# Nanobody design against UPF0235 protein H6P80_02300 from Sphingomonadales

Target sequence: MSDGGKRRRAEAGASEIAALIGVDGRLRLRVTPHAKRDRLTVERDAPGGPRLRVWVIAVPEDGKANKAVVKLLAKALGKPKSALTIERGLTSRDKTIHIAGG

Starting nanobody, numbered sequentially like the target: QVQLQESGGGLVQAGGSLRLSCAASGTTFTIFNMGWYRQAPGKERELVAGIAPDGSANYADSVKSRFTISRDNAKNTVYLQMNSLKPEDTAVYYCAALAFGRALRRYWGQGTQVTVSS

Folding the sequences together gives this model.
């Protein structure tokens, strides 16, 4: 028997994103640029443990996707963009972002 | 606003054990990852251990297998069991927590001194 209303990919809320952020402020993510729309989901079974999947409309060129990722996450976390820094993976789809404490 | 209160610090002989506790209190916040940092004189504050709401833990290499972090979500309390203590573990230990009200913020306790004599 299946649930006839099985959800498609559930979008991540602020609480789900916050739970992925280590006490040191670091968050692992996988980015898909040039997407149909911006969205965030939790990928619980990712290699290396749970991470955030991030889709952005922005193209990958000239740092546009990186800026869009930072903007999207900052809004979700209630932080200014300046509190978020891509520490690893500037040119990779697999990234680590540091979120400044407070 | 979240308040963090550490307890359980003190003086202990090398090879001994201590258990630190940190309770979070305050209004209308959700507590997420919690953890412990430490700062020895003249050194930078460093992460010791962190723990997610689901109980997943991570540790600094220098304390792996000797320290165990745990949490009681109902009490918003995190614990650090410290075994096989060494003089180099001497530091002020700070509780840290991420909490979400309107924004995600990291909060710090006042610190508790741990002194390990040789």
């Amino acid at each position: 028997m299946s649930d006839g209303g099985k959800r498609r990919r559930a979008e991540a809320g602020a609480s789900e994103i916050a739970a992925l952020i280590g006490v040191d402020g670091r968050l692992r993510l996988r980015v898909t640029p040039h997407a149909k729309r911006d969205r965030l989901t939790v990928e619980r079974d990712a290699p290396g443990g749970p991470r955030l999947r991030v889709w952005v409309i922005a193209v990958p060129e000239d740092g546009k996707a990186n800026k869009a990722v930072v903007k999207l996450l900052a809004k979700a976390l209630g932080k200014p963009k300046s509190a978020l820094t891509i520490e690893r993976g500037l040119t990779s789809r697999d990234k680590t972002i540091h979120i400044a404490g407070g | 606003q979240v308040q963090l209160q550490e307890s359980g610090g003190g003086l202990v002989q090398a090879g001994g054990s201590l258990r630190l506790s940190c309770a979070a209190s305050g209004t209308t916040f959700t507590i997420f990852n919690m953890g412990w940092y430490r700062q020895a004189p003249g050194k930078e504050r460093e992460l010791v251990a962190g723990i997610a709401p689901d109980g997943s833990a991570n540790y600094a290499d220098s304390v792996k297998s000797r320290f165990t972090i745990s949490r009681d979500n109902a009490k918003n309390t995190v614990y650090l069991q410290m075994n096989s203590l060494k003089p180099e573990d001497t530091a002020v230990y700070y509780c840290a927590a991420l909490a979400f009200g309107r924004a995600l913020r990291r909060y710090w306790g006042q610190g508790t001194q741990v002194t390990v004599s040789s």

All structures and binding effects here come from computational prediction, not measurement.

## G to D at position 35, P to A at position 53

Problem: Binder G35 (CDR1) grazes target V23, and binder P53 (CDR2) grazes target A19. How does this candidate compare with the start?

Solution: Predicted affinity decreases sharply. The nanobody docks differently, and neither new residue keeps a steady contact. A charge near hydrophobic V23 may be costly.

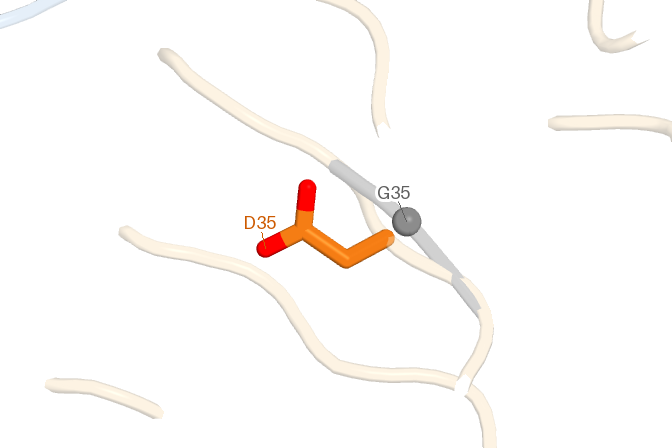
G to D at position 35, old side chain gray and new orange, with no target residue (blue in close-ups) near enough to draw. Here and below, any dashes link polar atoms that lie close in one sampled model; a bond that most other predictions lack is treated as absent in the text.

## L to F at position 98

Problem: Binder L98 (CDR3) lies against target I21 and V23. What does a ring do here?

Solution: It is predicted to be strongly deleterious. No reliable pose emerges; perhaps the ring is too bulky beside this target loop.

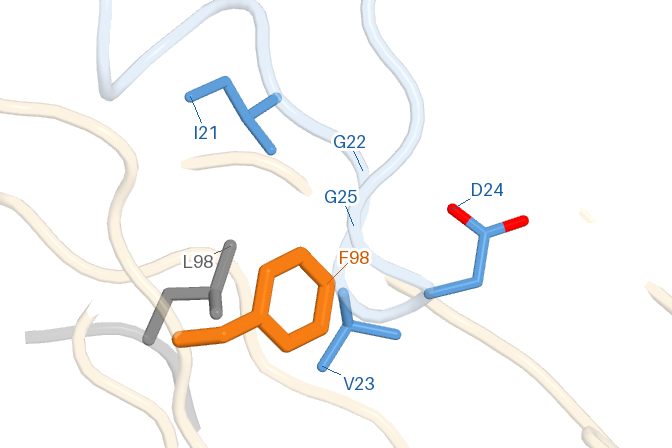
F at position 98 with target I21 through G25.

## F to V at position 32, F to L at position 100

Problem: Binder F32 (CDR1) covers target S15, A18 and A19, while binder F100 (CDR3) meets target A14 and L77. How do smaller side chains fare?

Solution: Predicted affinity increases, making this candidate the incumbent. V32 keeps A18 and A19, L100 meets A14 and S15, and binder P53 settles against target A19. Compact groups may fit this alanine-rich helix better, though neither replacement is isolated.

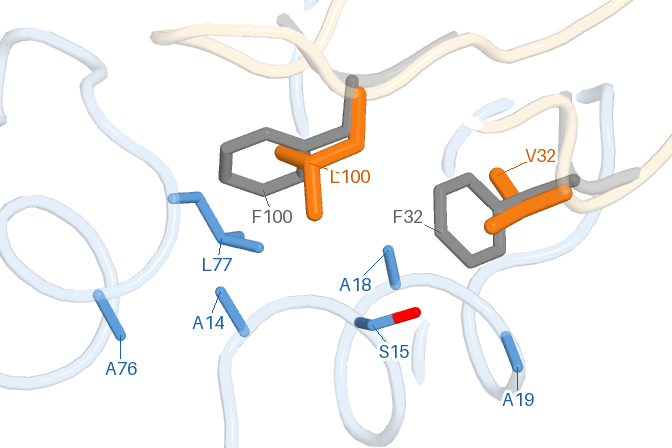
V32 and L100 with target A14, S15, A18, A19 and L77.

## G to N at position 35, A to W at position 97

Problem: Binder G35 and A97 (CDR3) only brush target V23. What follows from enlarging both?

Solution: Predicted affinity falls steeply, and the docking is uncertain. The added bulk may crowd V23.

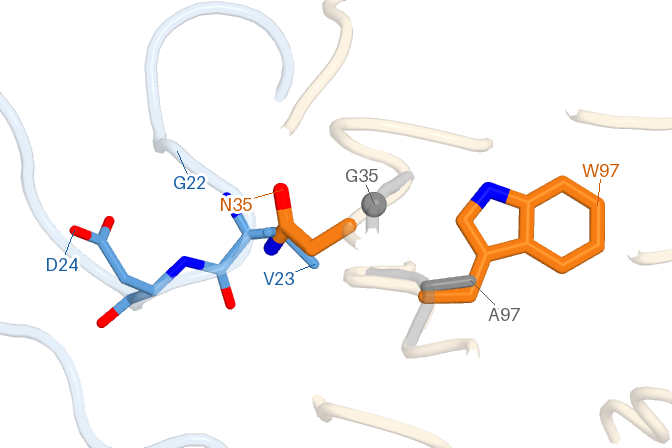
N35 and W97 with target G22, V23 and D24.

## L to F at position 104

Problem: Binder L104 (CDR3) hydrogen-bonds through its backbone to target L77 and K79. Does its side chain matter?

Solution: This replacement is predicted to be neutral and is not kept. F104 retains both bonds and adds packing against target A18, I21, L77 and I99. Binder L47 loses target D24, possibly offsetting the gain.

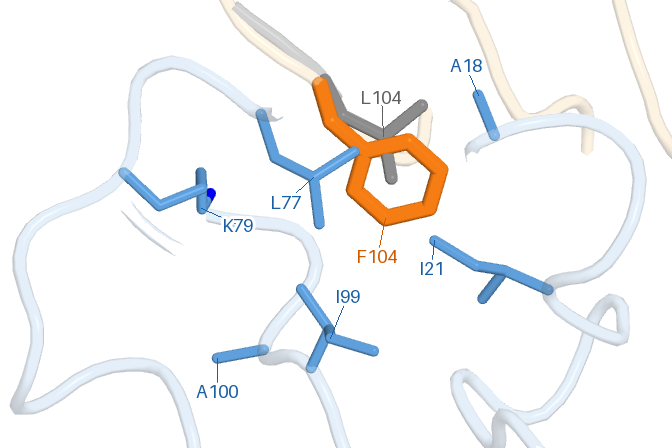
F104 with target A18, I21, L77, K79 and I99.

## N to W at position 33, L to M at position 98

Problem: Binder N33 (CDR1) rests on target I21, G22 and V23, and binder L98 on I21 and V23. What is the effect?

Solution: The pair is predicted to be highly deleterious, with no dependable pose. Tryptophan may crowd the loop, but methionine could also contribute.

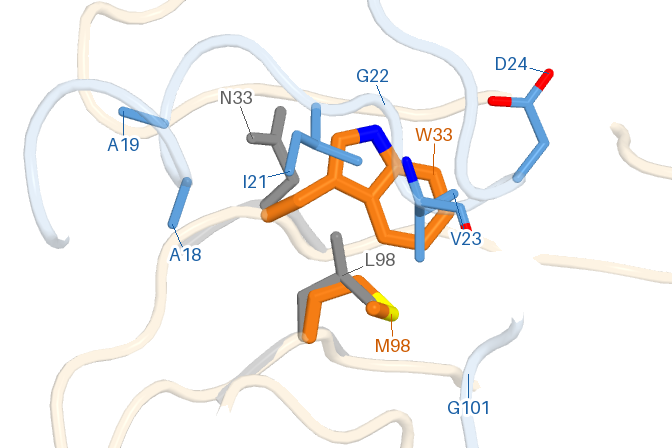
W33 and M98 with target A18, A19 and I21 through D24.

## L to N at position 98

Problem: Binder L98 makes nonpolar contact with target I21 and V23. How does an amide compare?

Solution: The replacement is predicted to be beneficial and joins the incumbent. N98 hydrogen-bonds to the backbone of target I21 and G22 while still touching V23. Binder R106 gains packing on target V23 and a bond to target I99's backbone. The amide probably satisfies exposed backbone groups that leucine cannot.

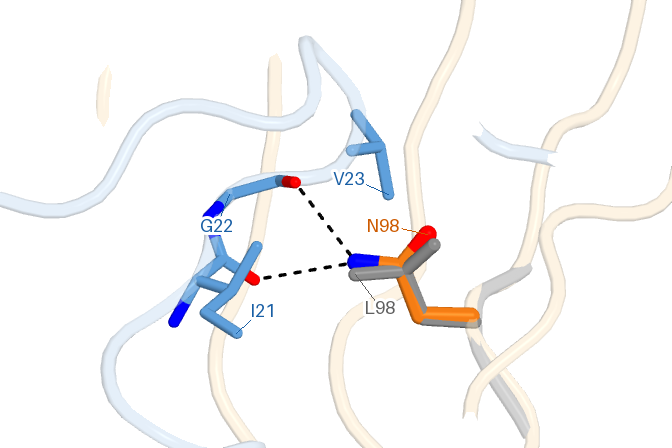
N98 with target I21, G22 and V23.

## A to L at position 103, L to T at position 104

Problem: In CDR3, binder A103 touches target G78, and binder L104 touches target I21 while bonding to L77 and K79. What happens?

Solution: A large decrease in affinity is predicted. In a different pose, L103 has no stable partner and T104 meets target S15 and E16. The pair may unseat this CDR3 anchor.

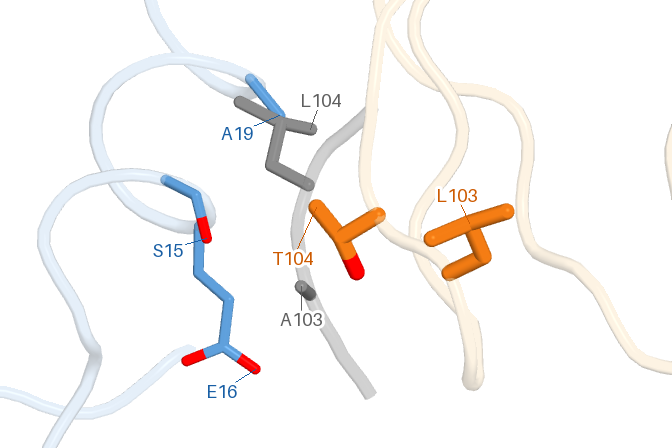
L103 and T104 with target S15, E16 and A19.

## L to W at position 104, R to Y at position 106

Problem: Binder L104 holds target I21, L77 and K79; binder R106 (CDR3) hydrogen-bonds to the backbone of target V23, I99 and G101. How do aromatics compare?

Solution: Predicted affinity drops greatly, and no pose is trustworthy. Tryptophan may be oversized, or tyrosine may fail to reproduce arginine's bonds.

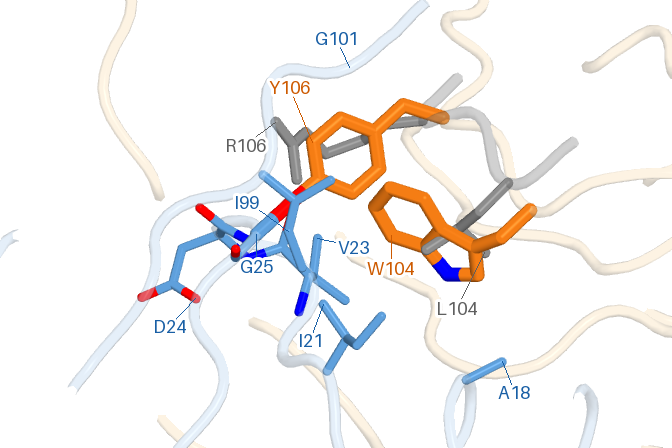
W104 and Y106 with target A18, I21, V23, I99 and G101.

## N to D at position 98, L to P at position 100

Problem: Binder N98 bonds to target I21 and G22, and binder L100 contacts target A14 and S15. What do these replacements do?

Solution: They are predicted to be severely deleterious, leaving the pose unresolved. Aspartate lacks the amide's hydrogen-bond donor, and proline may distort CDR3; either could be responsible.

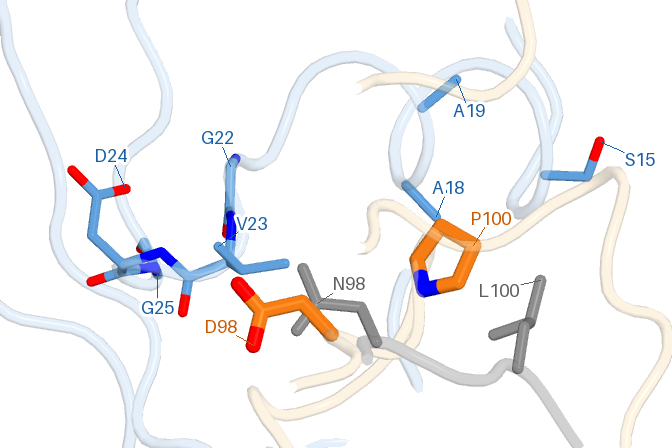
D98 and P100 with target S15, A18, A19 and G22 through G25.

## P to A at position 53, N to M at position 98

Problem: Binder P53 leans on target A19, and binder N98 bonds to the target's I21–G22 backbone. How does this candidate fare?

Solution: Predicted affinity decreases substantially. A53 has no steady contact, M98 keeps only V23, and binder R106 loses contacts with target V23 and I99. Binder N33 gains bonds to target A18 and I21, apparently too little compensation.

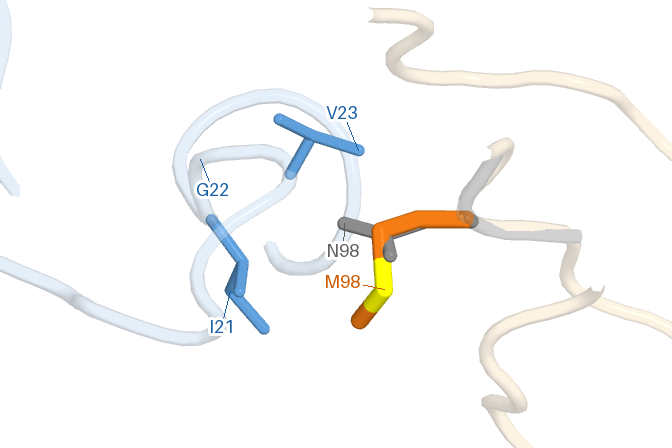
M98 with target I21, G22 and V23.

## L to I at position 100, L to F at position 104

Problem: Binder L100 meets target A14 and S15; binder L104 meets target I21, L77 and K79. What results from changing both?

Solution: Predicted affinity increases, and both replacements enter the incumbent. I100 adds target A18, while F104 packs among target A18, I21, L77, K79 and I99, keeping its backbone bonds. Since F104 alone is neutral in an earlier background, the gain may involve I100 or their combined fit.

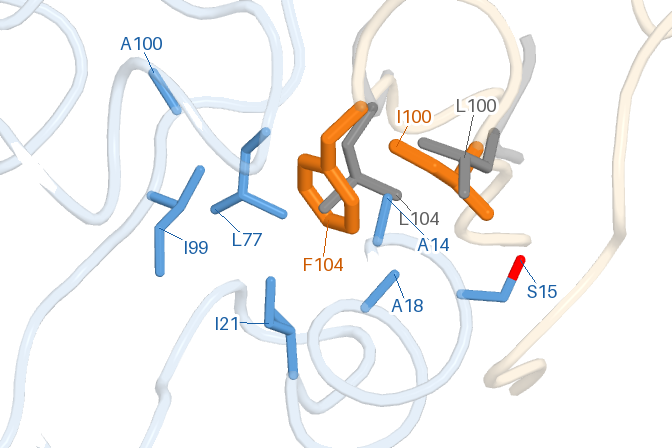
I100 and F104 with target A14, S15, A18, I21, L77 and I99.

## N to V at position 33, G to I at position 35

Problem: Binder N33 touches target G22, and binder G35 skims target V23. How do branched hydrophobic residues fare?

Solution: The prediction is strongly deleterious. I35 contacts V23, but the pose shifts and V33 hardly reaches the target. Binder Y37, in the framework, loses its packing and backbone bond to target V23, and binder P53 loses target A19. The new packing may displace better contacts.

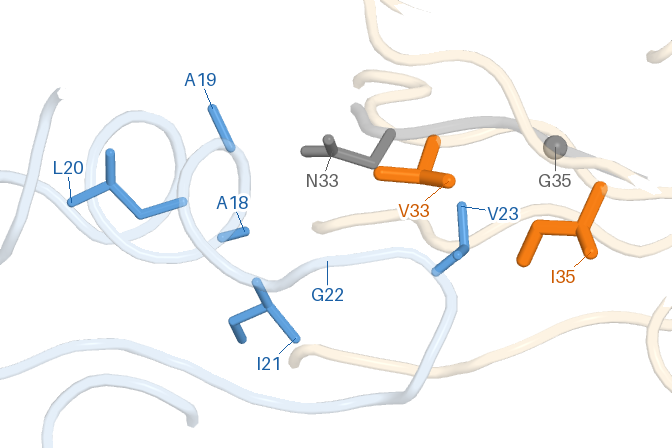
V33 and I35 with target A18 through V23.

## V to F at position 32, F to L at position 104

Problem: Binder V32 touches target A18 and A19; binder F104 nestles among target A18, I21, L77, K79 and I99. What does restoring the starting residues do?

Solution: Predicted affinity decreases. F32 adds target S15, but L104 keeps only A18 and the K79 bond. Binder I100 loses target S15, and binder A103 loses target G78. Looser CDR3 packing is a plausible cause.

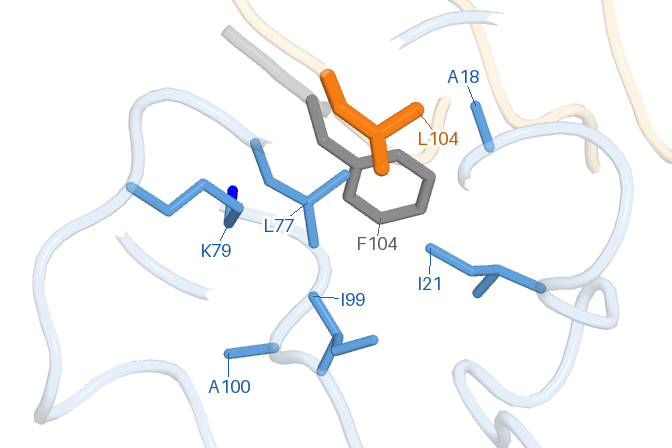
L104 with target A18, I21, L77, K79 and I99.

## F to V at position 104

Problem: Binder F104 combines broad packing with backbone bonds to target L77 and K79. How does valine compare?

Solution: It is predicted to be very deleterious. The nanobody docks differently, placing V104 against target L20, V42 and R44. Valine is probably too short to anchor the original site.

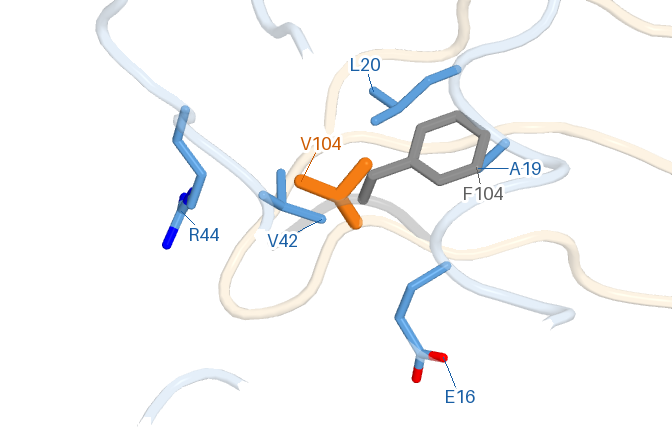
V104 with target E16, A19, L20, V42 and R44.

## M to L at position 34

Problem: Binder M34 (CDR1) scarcely reaches target V23. Does leucine alter anything?

Solution: Predicted affinity is essentially unchanged, so the incumbent stays. L34 is equally peripheral, which may explain the tolerance, although binder N33 loses target G22.

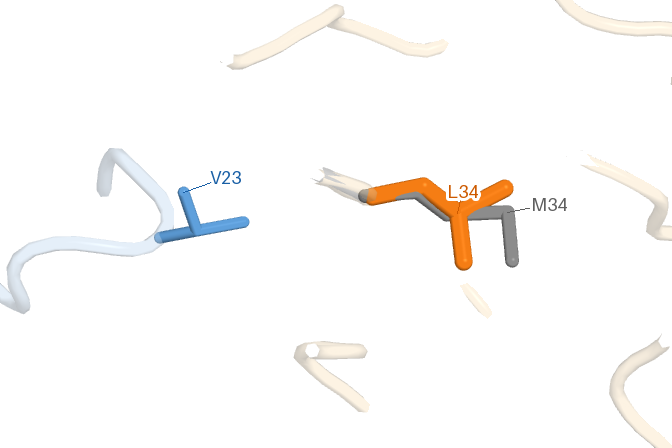
L34 with target V23.

## R to T at position 105

Problem: Binder R105 (CDR3) lightly brushes target G101. What does removing its charge do?

Solution: The replacement is predicted to be neutral and is not adopted. T105 makes similarly marginal contact, suggesting this side chain contributes little.

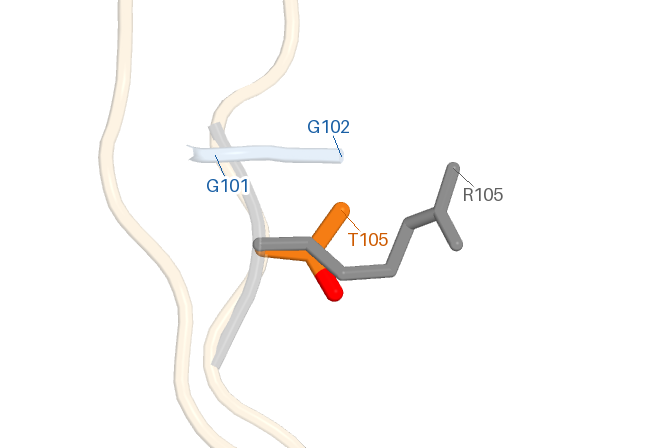
T105 with target G101 and G102.

## R to K at position 102, R to E at position 106

Problem: Binder R102 (CDR3) grazes target L77 and G78; binder R106 packs against target G101 and shares a backbone bond with it. What is the outcome?

Solution: Predicted affinity plunges. K102 remains marginal, and E106 loses the bond. Binder N98 loses its bond to target I21 and binder P53 leaves target A19, although binder N33 gains target I21 and V23. Repulsion between E106 and target D24 is one possible cause.

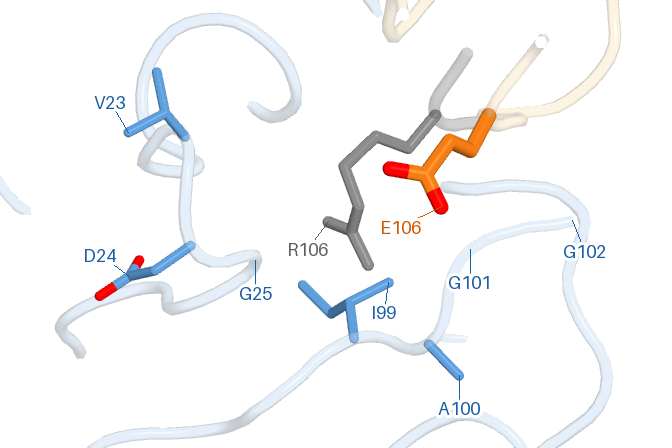
E106 with target V23, D24, G25 and I99 through G102.

## G to W at position 35

Problem: Binder G35 has only glancing contact with target V23. What does tryptophan do?

Solution: Predicted affinity decreases. W35 packs against target G22 and V23, and binder V32, N33 and I100 gain contacts. However, binder Y37 and N98 lose their bonds to target V23 and G22 respectively, and N33 leaves G22. Those bonds seem worth more than the added packing.

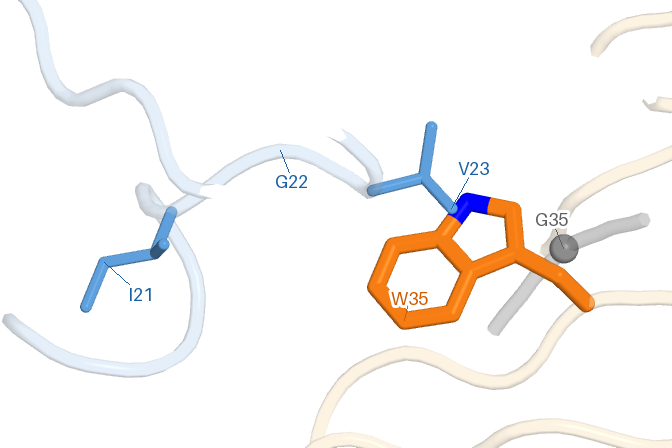
W35 with target I21, G22 and V23.

## What this target wants from a binder

The best design carries V32, N98, I100 and F104. Its modelled interface is confident, and its predicted affinity is far above that of the start.

Final sequence: QVQLQESGGGLVQAGGSLRLSCAASGTTFTIVNMGWYRQAPGKERELVAGIAPDGSANYADSVKSRFTISRDNAKNTVYLQMNSLKPEDTAVYYCAANAIGRAFRRYWGQGTQVTVSS

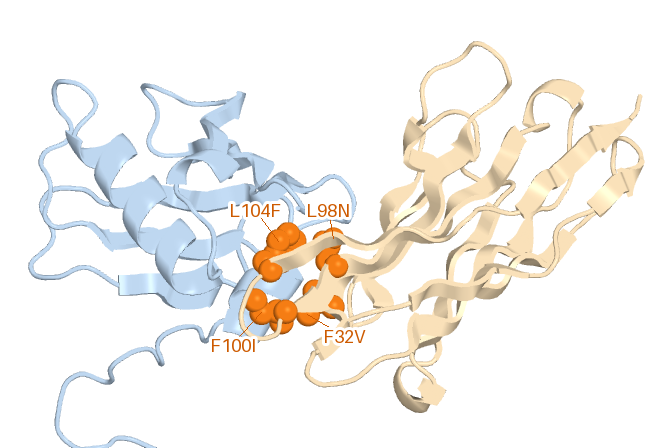
The final complex, target pale blue and binder pale orange, with side chains that differ from the start as orange spheres.

The predictions favor compact hydrophobic residues against the target helix at A14–A19, supplied by binder V32, P53 and I100. Along the target's I21–V23 loop, they favor backbone hydrogen bonds from a neutral amide at binder position 98 and from binder Y37, with glycine retained at 35.

Binder position 104 suits a sizeable hydrophobic residue, with phenylalanine reaching target A18, I21, L77 and I99 while its backbone bonds to L77 and K79. Binder R106, beside target G101, appears worth keeping, though it is only replaced in pairs. Binder positions 34 and 105 tolerate the replacements tried.

The predictions argue against phenylalanine at 98, valine at 104, tryptophan at 35, and added packing that costs hydrogen bonds to the target's backbone.